# An antibody interface on a helix and loop of a bacterial methyltransferase

An exposed methionine marks the middle of the site studied here, on a bacterial methylated-DNA--[protein]-cysteine S-methyltransferase. Its greasy side chain projects from an otherwise largely polar helix, with an antibody Fv bound against it. All structures and effects on binding described here are estimates from a structure prediction model, and none has been measured.

Target sequence: MTSFTEKVIDIIQNIPEGKVMTYGQIARLAGNHRAARQVARILHSMSKKYGLPWHRVINAKGQIAIADEGAYQEQVMNLQMEGVEVGVNGSVDLDKYQAGS

Starting Fv: VH: QVQLVQSGAEVKKPGASVKVSCETSGYTFTKFNISWVRQAPGHGLEWMGWISPYSGKPNYAQKLQGRVTMTTDTSTSTAYMELRSLRSDDTAVYYCARVSRELGAFDYWGQGTLVTVSS VL: DIQMTQSPSSVSASVGDRVTITCRASQGISGNLAWFQHKPGKAPKLLIYAASSLLSGVPSRFSGSGSGTDFTLTISSLQPEDFATYYCQQGLSASPTFGQGTRLEIK

The predicted pose of the binder on its target:
């Protein structure tokens, strides 16, 4: 497991309840601002193994990016249960809910 | 064609439990949450909770916490709602409905199940 | 919970009339609002989602408008099949809530 992958896992594991981060934000904090797609791949392959709060990760437009309908609705439900408002098309107000910089 | 078919009417005594089924067809069951909504006589619609067939995780209305259990059986594409410790004011028509991602709303509904709670 | 308040509680109208029903949210919901039609003995039917988007197959005489906290359902020319109870519903929070309903009756 690479140093970047370890940092990504650590960053995601520490996203506070009721907050979100973007793929690009996580990539930058893990040391490679151009690696947002790699963050998405790590989430897809490692979330189950490490128990990652993957529902707290959204795209830079503040939208839920998951294509699978079941996972999409699960993400919406989990965010709403943490007190995050989720609007039409999976929209989340980043000004209100984005954690850290 | 999307269809939700519910179990038949039930008559119960106070203190009993009821379990209503909602058999779905015409779509991939695990891709859409199932919501439960009831309507008491002379009253409006009341949301009871929803369940993700994707994960099996439910989210219940706060007023019903501790009395309601929602489950799914993916092998039969069926959702269930169990309401325990029934009271006379639980007399209602109970509906299941599919939650649509694109619409942000309940797009297909079951036909309803009348549950009557009387002593 | 976000409270949804409908006005009026009931309206008496004739075929051909224009009818307006309002729905007010206790806090901003941005447009995460749906309208349902409910007839006795039948399941509720979705008419409008996202405040103003008409569901496919719903007659064009139905329209929705509004944003924030104040929303309106309009039926431009009532038909006999439109006599029903209408509900608004917000989907922004973890606990969707319905308005208390507006009963539309034949005058």
């Amino acid at each position: 497991m690479t140093s970047f992958t370890e940092k990504v896992i650590d960053i995601i594991q520490n996203i506070p309840e009721g907050k979100v981060m973007t793929y690009g934000q996580i990539a930058r904090l893990a040391g490679n601002h151009r690696a947002a797609r790699q963050v998405a791949r790590i989430l897809h392959s490692m979330s189950k193994k490490y128990g990652l709060p993957w529902h707290r990760v959204i795209n830079a437009k503040g939208q839920i990016a998951i294509a699978d309908e079941g996972a999409y609705q699960e993400q919406v439900m989990n965010l709403q249960m943490e007190g995050v408002e989720v609007g039409v098309n999976g929209s989340v107000d980043l000004d209100k809910y984005q954690a850290g910089s | 064609q999307v269809q939700l078919v519910q179990s038949g009417a039930e008559v119960k005594k106070p203190g009993a439990s009821v379990k209503v089924s909602c058999e779905t067809s015409g779509y991939t069951f695990t891709k859409f949450n199932i919501s439960w909504v009831r309507q008491a006589p002379g009253h409006g619609l009341e949301w009871m909770g929803w369940i993700s067939p994707y994960s099996g995780k439910p989210n219940y209305a706060q007023k019903l916490q501790g009395r309601v259990t929602m489950t799914t059986d993916t092998s039969t594409s069926t959702a269930y709602m169990e309401l325990r410790s029934l009271r006379s004011d639980d007399t209602a028509v109970y509906y299941c409905a599919r939650v649509s991602r694109e619409l942000g709303a309940f797009d297909y509904w079951g036909q309803g199940t009348l549950v009557t709670v009387s002593s | 919970d976000i409270q949804m308040t409908q006005s009026p509680s009931s309206v008496s109208a004739s075929v051909g009339d224009r009818v307006t029903i309002t729905c007010r949210a206790s806090q901003g919901i941005s447009g995460n609002l749906a309208w349902f039609q409910h007839k006795p003995g039948k399941a509720p039917k979705l008419l409008i989602y996202a405040a103003s988007s008409l569901l496919s197959g719903v007659p064009s005489r139905f329209s929705g408008s509004g944003s924030g906290t104040d929303f309106t359902l309009t039926i431009s020319s009532l038909q006999p099949e439109d006599f029903a109870t209408y509900y608004c519903q917000q989907g922004l929070s973890a606990s969707p809530t319905f308005g208390q309903g507006t009963r539309l009756e034949i005058k």

Residues are numbered sequentially along each chain rather than by an antibody convention. Binder residues carry the label VH or VL, and unlabelled residues belong to the target.

In the starting model, VH lies along the helix, from Glu69 past the central Met77 to Met81. VL meets the end of the helix at Gln80 and Met81, and the following loop from Glu85 to Val88. Each candidate is made from the best design so far, called the reference, and is compared with it.

## The CDR3 loops and CDR-L1 along the site

The first candidate combines VH arginine 101 to tryptophan with VL alanine 94 to leucine, and its predicted affinity is severely compromised. In the reference, VH Arg101 of CDR-H3 lies against Glu69 and Tyr72 and forms a salt bridge with Glu69, while VL Ala94 of CDR-L3 rests on Gln80 and Met81. Tryptophan cannot supply the positive charge, and leucine needs more room than alanine. The model finds no reliable placement for this binder, and the comparison cannot apportion the loss between the replacements.

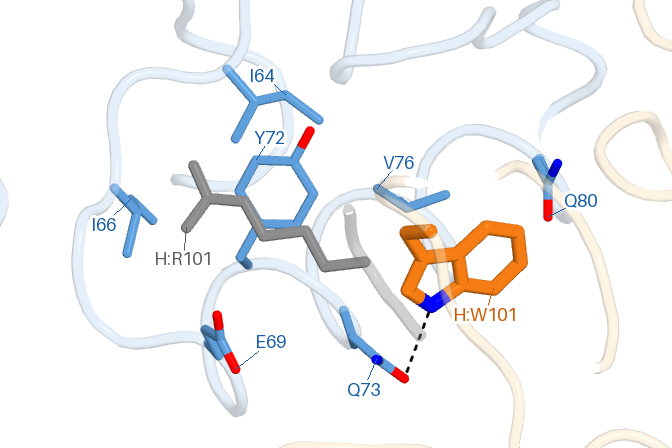
VH arginine 101 to tryptophan near Glu69, Tyr72 and Gln73, with the old side chain in gray, the new one in orange and target residues in blue. These views use one predicted model apiece and draw its polar contacts as dashes; the text counts only contacts that most of the models share.

With the unchanged reference as the baseline, VL alanine 94 to valine sharply lowers predicted affinity. Valine keeps the nonpolar character of alanine but branches immediately beside the main chain. The binding mode becomes uncertain, which suggests that the space against Gln80 and Met81 accommodates a methyl group and little more.

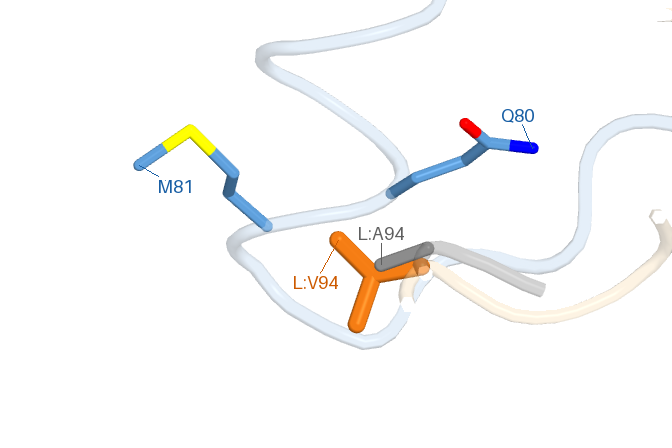
VL alanine 94 to valine, shown with Gln80 and Met81.

If the binder is edited by VH valine 99 to isoleucine, it is expected to bind less strongly. VH Val99, in CDR-H3, hydrogen-bonds to Gln73 through its main chain, which isoleucine could do equally well in principle. The candidate nevertheless lacks a dependable pose, and the contacts do not explain why so conservative a replacement is costly.

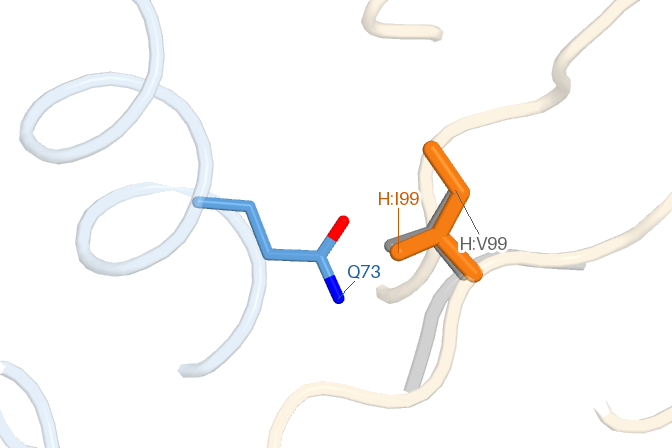
VH valine 99 to isoleucine, shown with Gln73.

What VL alanine 94 to leucine produces on its own is much weaker predicted binding. The alanine's fit against Gln80 and Met81 again gives way to an unresolved complex, presumably through crowding. This replacement is therefore sufficient for a loss like that of the first candidate, and the separate effect of tryptophan at VH 101 remains unknown.

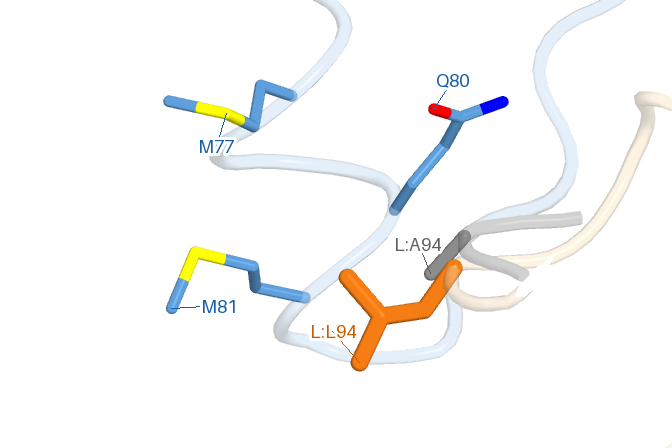
VL alanine 94 to leucine, shown with Met77, Gln80 and Met81.

VL asparagine 32 to isoleucine seems, in the model, to hurt binding greatly. VL Asn32 of CDR-L1 lies against Gly87 and hydrogen-bonds to the main chain of Val88. An amide is well suited to exposed peptide groups in a loop, whereas isoleucine offers them no polar partner. That may be why the candidate cannot be placed with confidence.

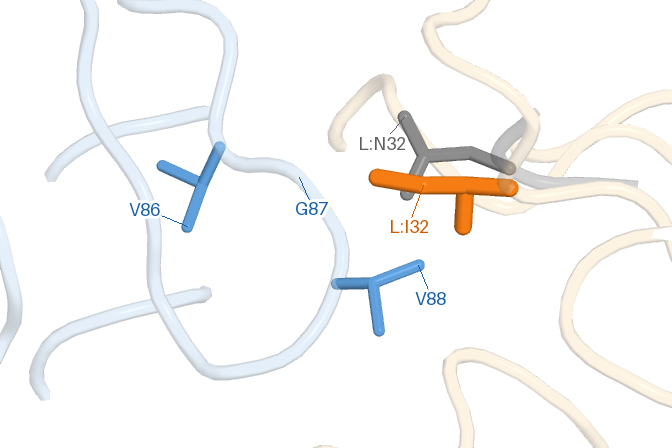
VL asparagine 32 to isoleucine, laid onto the earlier design's pose beside Val86, Gly87 and Val88.

## CDR-L3 and CDR-L1 where the helix meets the loop

Introduced into the binder, VL alanine 94 to serine gives a reduced predicted affinity. The loss is milder than with valine or leucine, although the pose is again uncertain. Serine adds only a hydroxyl, but even that may be awkward in close quarters with Gln80 and the nonpolar Met81.

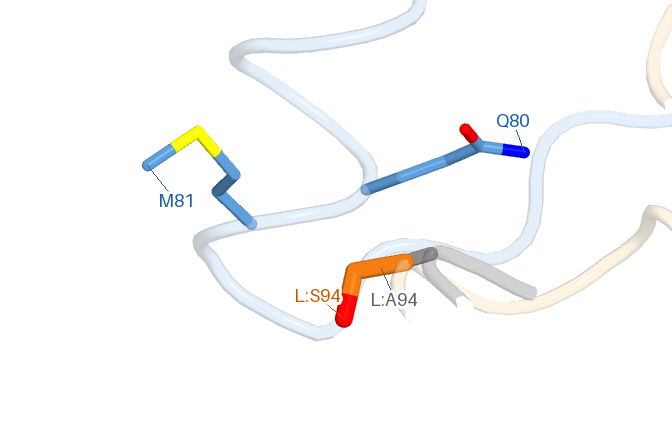
VL alanine 94 to serine, shown with Gln80 and Met81.

Against the same reference, VL serine 93 to threonine raises predicted affinity. The serine only grazes Gln80, whereas the threonine hydrogen-bonds to it through its main chain. The neighbouring VL Leu92 also gains a main-chain to main-chain hydrogen bond with Val86. Since both gains involve the binder's backbone, the branched threonine probably acts by settling CDR-L3 into a suitable shape. This candidate becomes the reference.

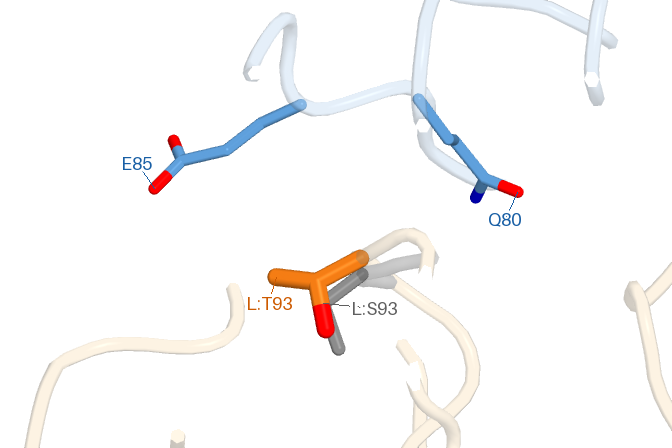
VL serine 93 to threonine, shown with Gln80 and Glu85.

Edited by VL alanine 94 to glutamate, the new reference is expected to bind less strongly. The complex adopts a different pose, in which the contact with Gln80 and Met81 is exchanged for a position near the like-charged Glu85. Repulsion may contribute, but the simplest inference from all the replacements at VL 94 is that anything larger than alanine fits poorly.

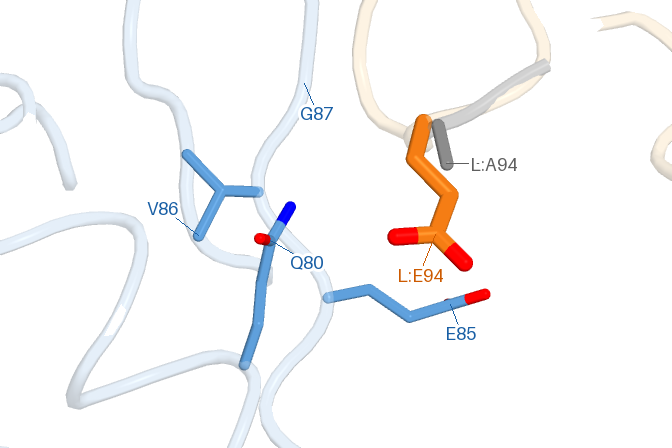
VL alanine 94 to glutamate near Gln80, Glu85 and Val86, with the old binder laid onto the new pose.

The result of VL asparagine 32 to phenylalanine is far weaker predicted binding. Like isoleucine, the aromatic ring cannot reproduce the hydrogen bond to the Val88 main chain, and no convincing pose emerges. Hydrophobes of quite different shape thus fare alike, pointing to a need for a compact polar group beside Gly87.

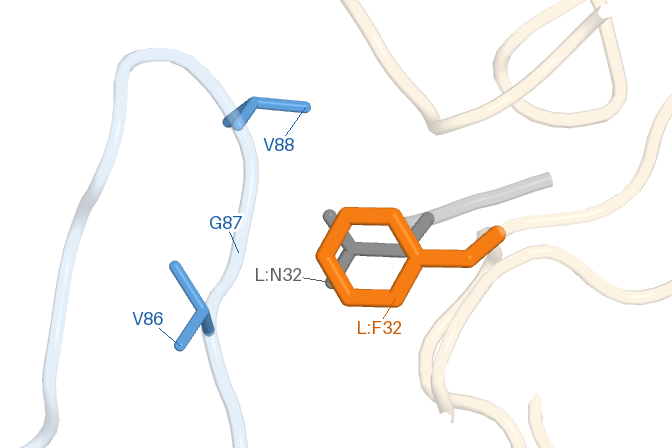
VL asparagine 32 to phenylalanine, shown with Val86, Gly87 and Val88.

## The CDR1 loops at either end of the site

VH phenylalanine 32 to isoleucine seems not to matter for predicted binding. Either side chain at this CDR-H1 position makes only glancing contact with Gln73, so the target has little opportunity to distinguish them. The adjacent VH Lys31 gains a hydrogen bond between its main chain and that of Gly70, without evident benefit, and the phenylalanine stays.

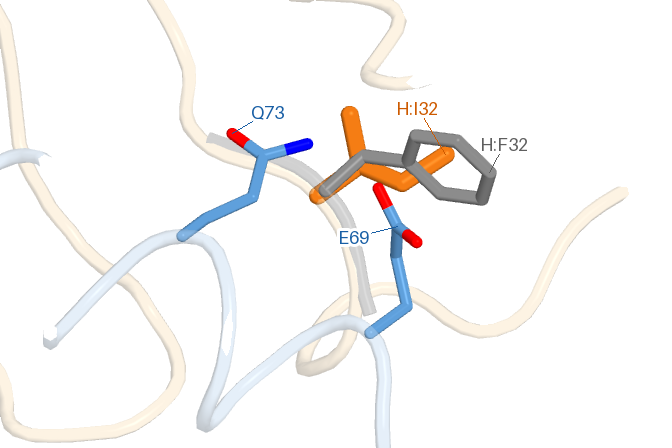
VH phenylalanine 32 to isoleucine, shown with Glu69 and Gln73.

Introduced into CDR-L1, VL serine 30 to lysine gives an improved predicted affinity. The serine has no persistent contact with the target, but the longer lysine reaches Asp93 and forms a salt bridge. A flexible cation at the rim can plausibly exploit this acidic residue without disturbing the centre of the interface. The lysine joins VL Thr93 in the reference.

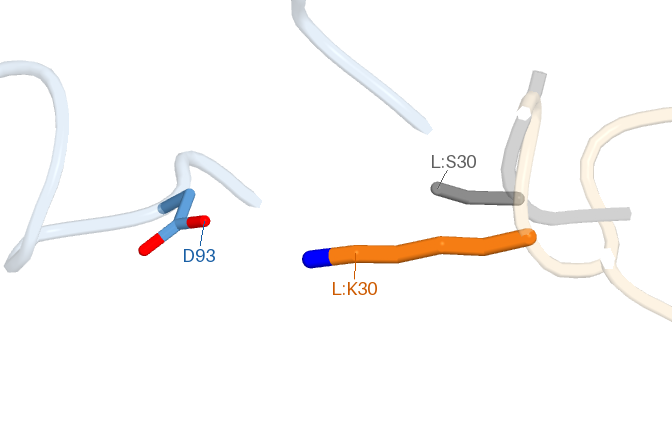
VL serine 30 to lysine, shown with Asp93.

## VH across the face of the helix

Relative to that reference, VH isoleucine 51 to leucine keeps predicted affinity about at baseline. The isoleucine, in CDR-H2, only brushes Met77, and the leucine has no lasting contact at all. The position appears to contribute little to recognition, and the replacement is not carried forward.

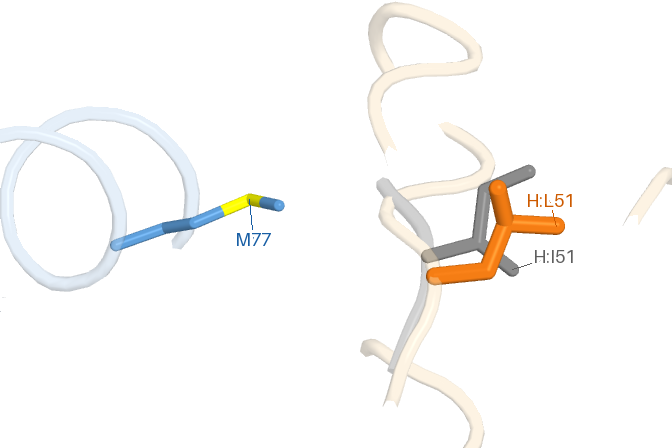
VH isoleucine 51 to leucine, shown with Met77.

If the binder is edited by VH tryptophan 50 to glutamine, it is expected to bind more strongly. Both residues lie against Met77, so this contact does not require an aromatic ring. The slimmer, more flexible glutamine may sit more comfortably on the helix, but the contacts do not account for the gain: VH Asn33 even loses its main-chain hydrogen bond to Gln73. The glutamine is adopted into the reference.

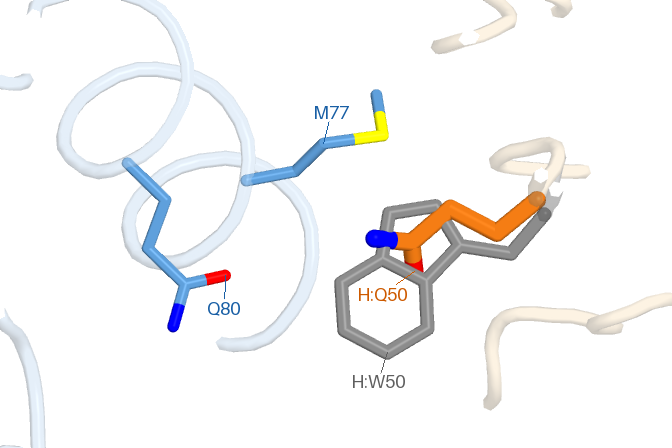
VH tryptophan 50 to glutamine, shown with Met77 and Gln80.

What VH asparagine 33 to aspartate and VH serine 100 to glutamine together produce is much weaker predicted binding. In the reference, VH Asn33 lightly touches Gln73 and Met77, and VH Ser100 grazes Gln73. The candidate takes a different pose, with the aspartate near the like-charged Glu69 and the glutamine making no consistent contact. Added negative charge is a plausible liability against an acidic helix, although neither replacement is tested alone.

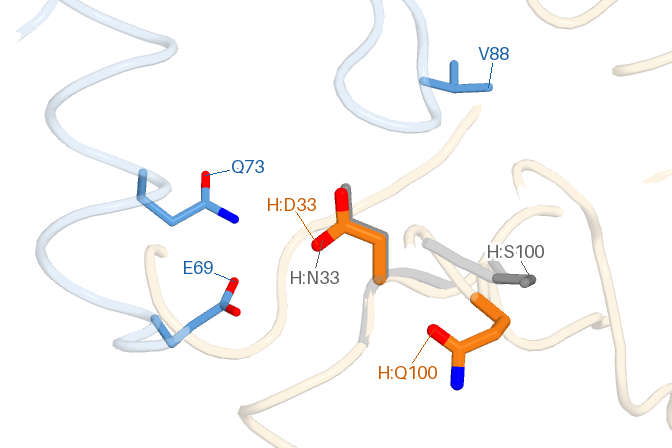
VH asparagine 33 to aspartate and VH serine 100 to glutamine, shown with Glu69, Gln73 and Val88, with the old binder laid onto the new pose.

## CDR-L3 and its VH partners

VL leucine 92 to isoleucine seems, by prediction, to make no real difference to binding. Both isomers lie against Glu85 and Val86 and make the same main-chain hydrogen bonds to Gln80 and Val86. With the backbone doing the polar work, the branching of the side chain appears unimportant. Leucine is retained.

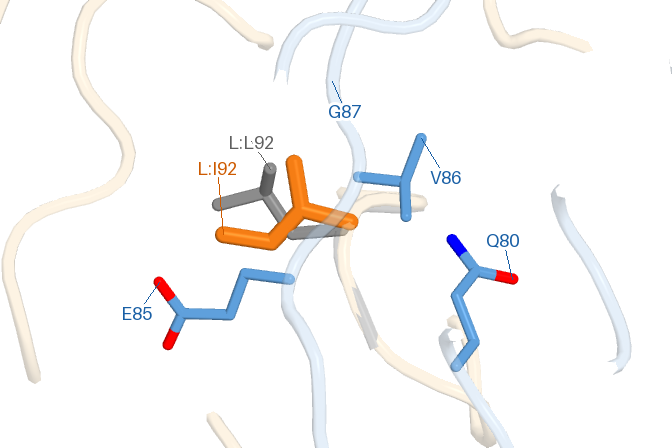
VL leucine 92 to isoleucine, shown with Gln80, Glu85, Val86 and Gly87.

Introduced together, VH valine 99 to phenylalanine and VL glycine 91 to isoleucine give an improved predicted affinity. VH Phe99 keeps the main-chain hydrogen bond to Gln73. VL Ile91 gives up the glycine's main-chain bond to Gln80 and instead rests on Gly87, whose lack of a side chain allows close approach. Elsewhere, VH Asn33 recovers its bond to Gln73 and VH Arg101 gains one to the main chain of Ile66, while VL Ala50 loses contact with Val88.

These distributed changes suggest a small reseating of the interface, for which neither replacement can be credited alone. They also argue against reading the earlier loss with isoleucine at VH 99 as a simple limit on size. Both replacements enter the reference.

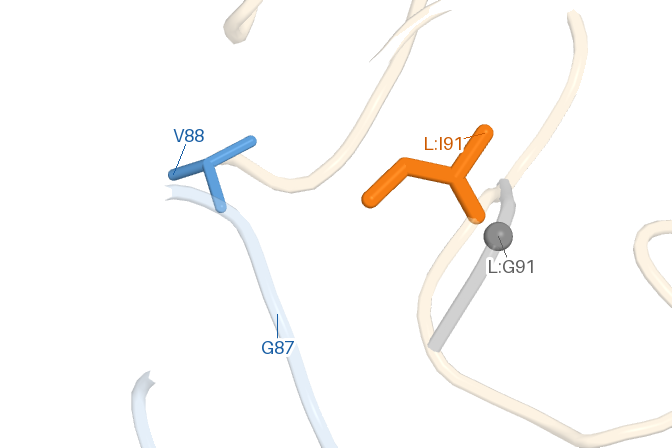
VL glycine 91 to isoleucine, shown with Gly87 and Val88.

With this design as the baseline, VH asparagine 59 to glutamine combined with VL threonine 93 to arginine sharply lowers predicted affinity. The glutamine preserves the CDR-H2 contact with Met77 and Met81. The threonine by now only skims Gln80 and Glu85, whereas the arginine lies against Glu85 and forms a salt bridge. However, VL Gln27 loses its hydrogen bond to Glu85, and VH Arg101 loses its bond to the Ile66 main chain. The arginine may displace an existing partner, but the cause cannot be assigned to either replacement, and the new salt bridge does not rescue the pair.

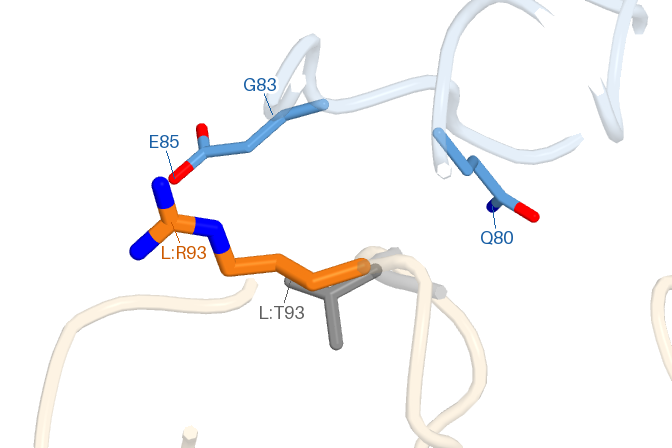
VL threonine 93 to arginine, shown with Gln80, Gly83 and Glu85.

Edited by VH asparagine 33 to leucine, the same reference is expected to bind less strongly. The asparagine lies against Gln73 and hydrogen-bonds to it through its main chain. Leucine extends the packing to Met77 but loses that bond, and the salt bridge between VH Arg101 and Glu69 also disappears. The bulkier hydrophobe may shift the neighbouring CDR-H3, at a cost greater than the added contact repays.

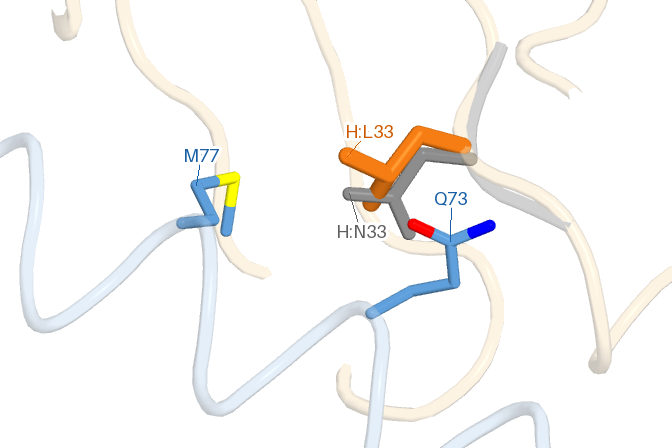
VH asparagine 33 to leucine, shown with Gln73 and Met77.

## The assembled interface

The best design carries VH tryptophan 50 to glutamine, VH valine 99 to phenylalanine, VL serine 30 to lysine, VL glycine 91 to isoleucine and VL serine 93 to threonine. It is predicted to bind far better than the starting Fv, and its interface is modelled with confidence.

Final Fv: VH: QVQLVQSGAEVKKPGASVKVSCETSGYTFTKFNISWVRQAPGHGLEWMGQISPYSGKPNYAQKLQGRVTMTTDTSTSTAYMELRSLRSDDTAVYYCARFSRELGAFDYWGQGTLVTVSS VL: DIQMTQSPSSVSASVGDRVTITCRASQGIKGNLAWFQHKPGKAPKLLIYAASSLLSGVPSRFSGSGSGTDFTLTISSLQPEDFATYYCQQILTASPTFGQGTRLEIK

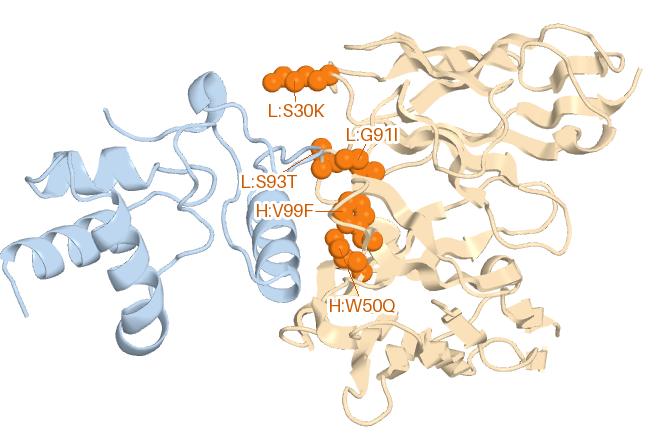
The whole final complex, with the target in pale blue, the binder in pale orange and side chains that differ from the start as orange spheres.

## What the target asks of a binder

Along the helix, the predictions favor mostly polar partners. VH Arg101 pairs with Glu69, lies against Tyr72 and reaches the Ile66 main chain, while a small neutral amide suits VH 33 beside Gln73. VH Ser52 and VH Ser55 hydrogen-bond to Glu74, VH Tyr54 covers Gly70 and Ala71, and VH Lys57 bonds to Asn78, although these positions are never varied. Met77 is covered by VH Lys57, VH Asn59 and VH 50, where glutamine is preferred to tryptophan.

Toward the loop, the predictions favor alanine at VL 94 against Gln80, asparagine at VL 32 for the Val88 main chain, and either leucine or isoleucine at VL 92. Isoleucine at VL 91, over Gly87, is supported only in combination with phenylalanine at VH 99. Threonine at VL 93 and lysine at VL 30 are each favored, though the hydrogen bond and salt bridge they first make are not prominent in the final model.

The predictions disfavor enlarging VL 94, placing hydrophobes at VL 32, and introducing leucine at VH 33 or isoleucine at VH 99. Acidic side chains near Glu69 or Glu85 also appear unpromising, as do new contacts gained at the expense of the existing hydrogen bonds and salt bridge that hold the two ends of the site.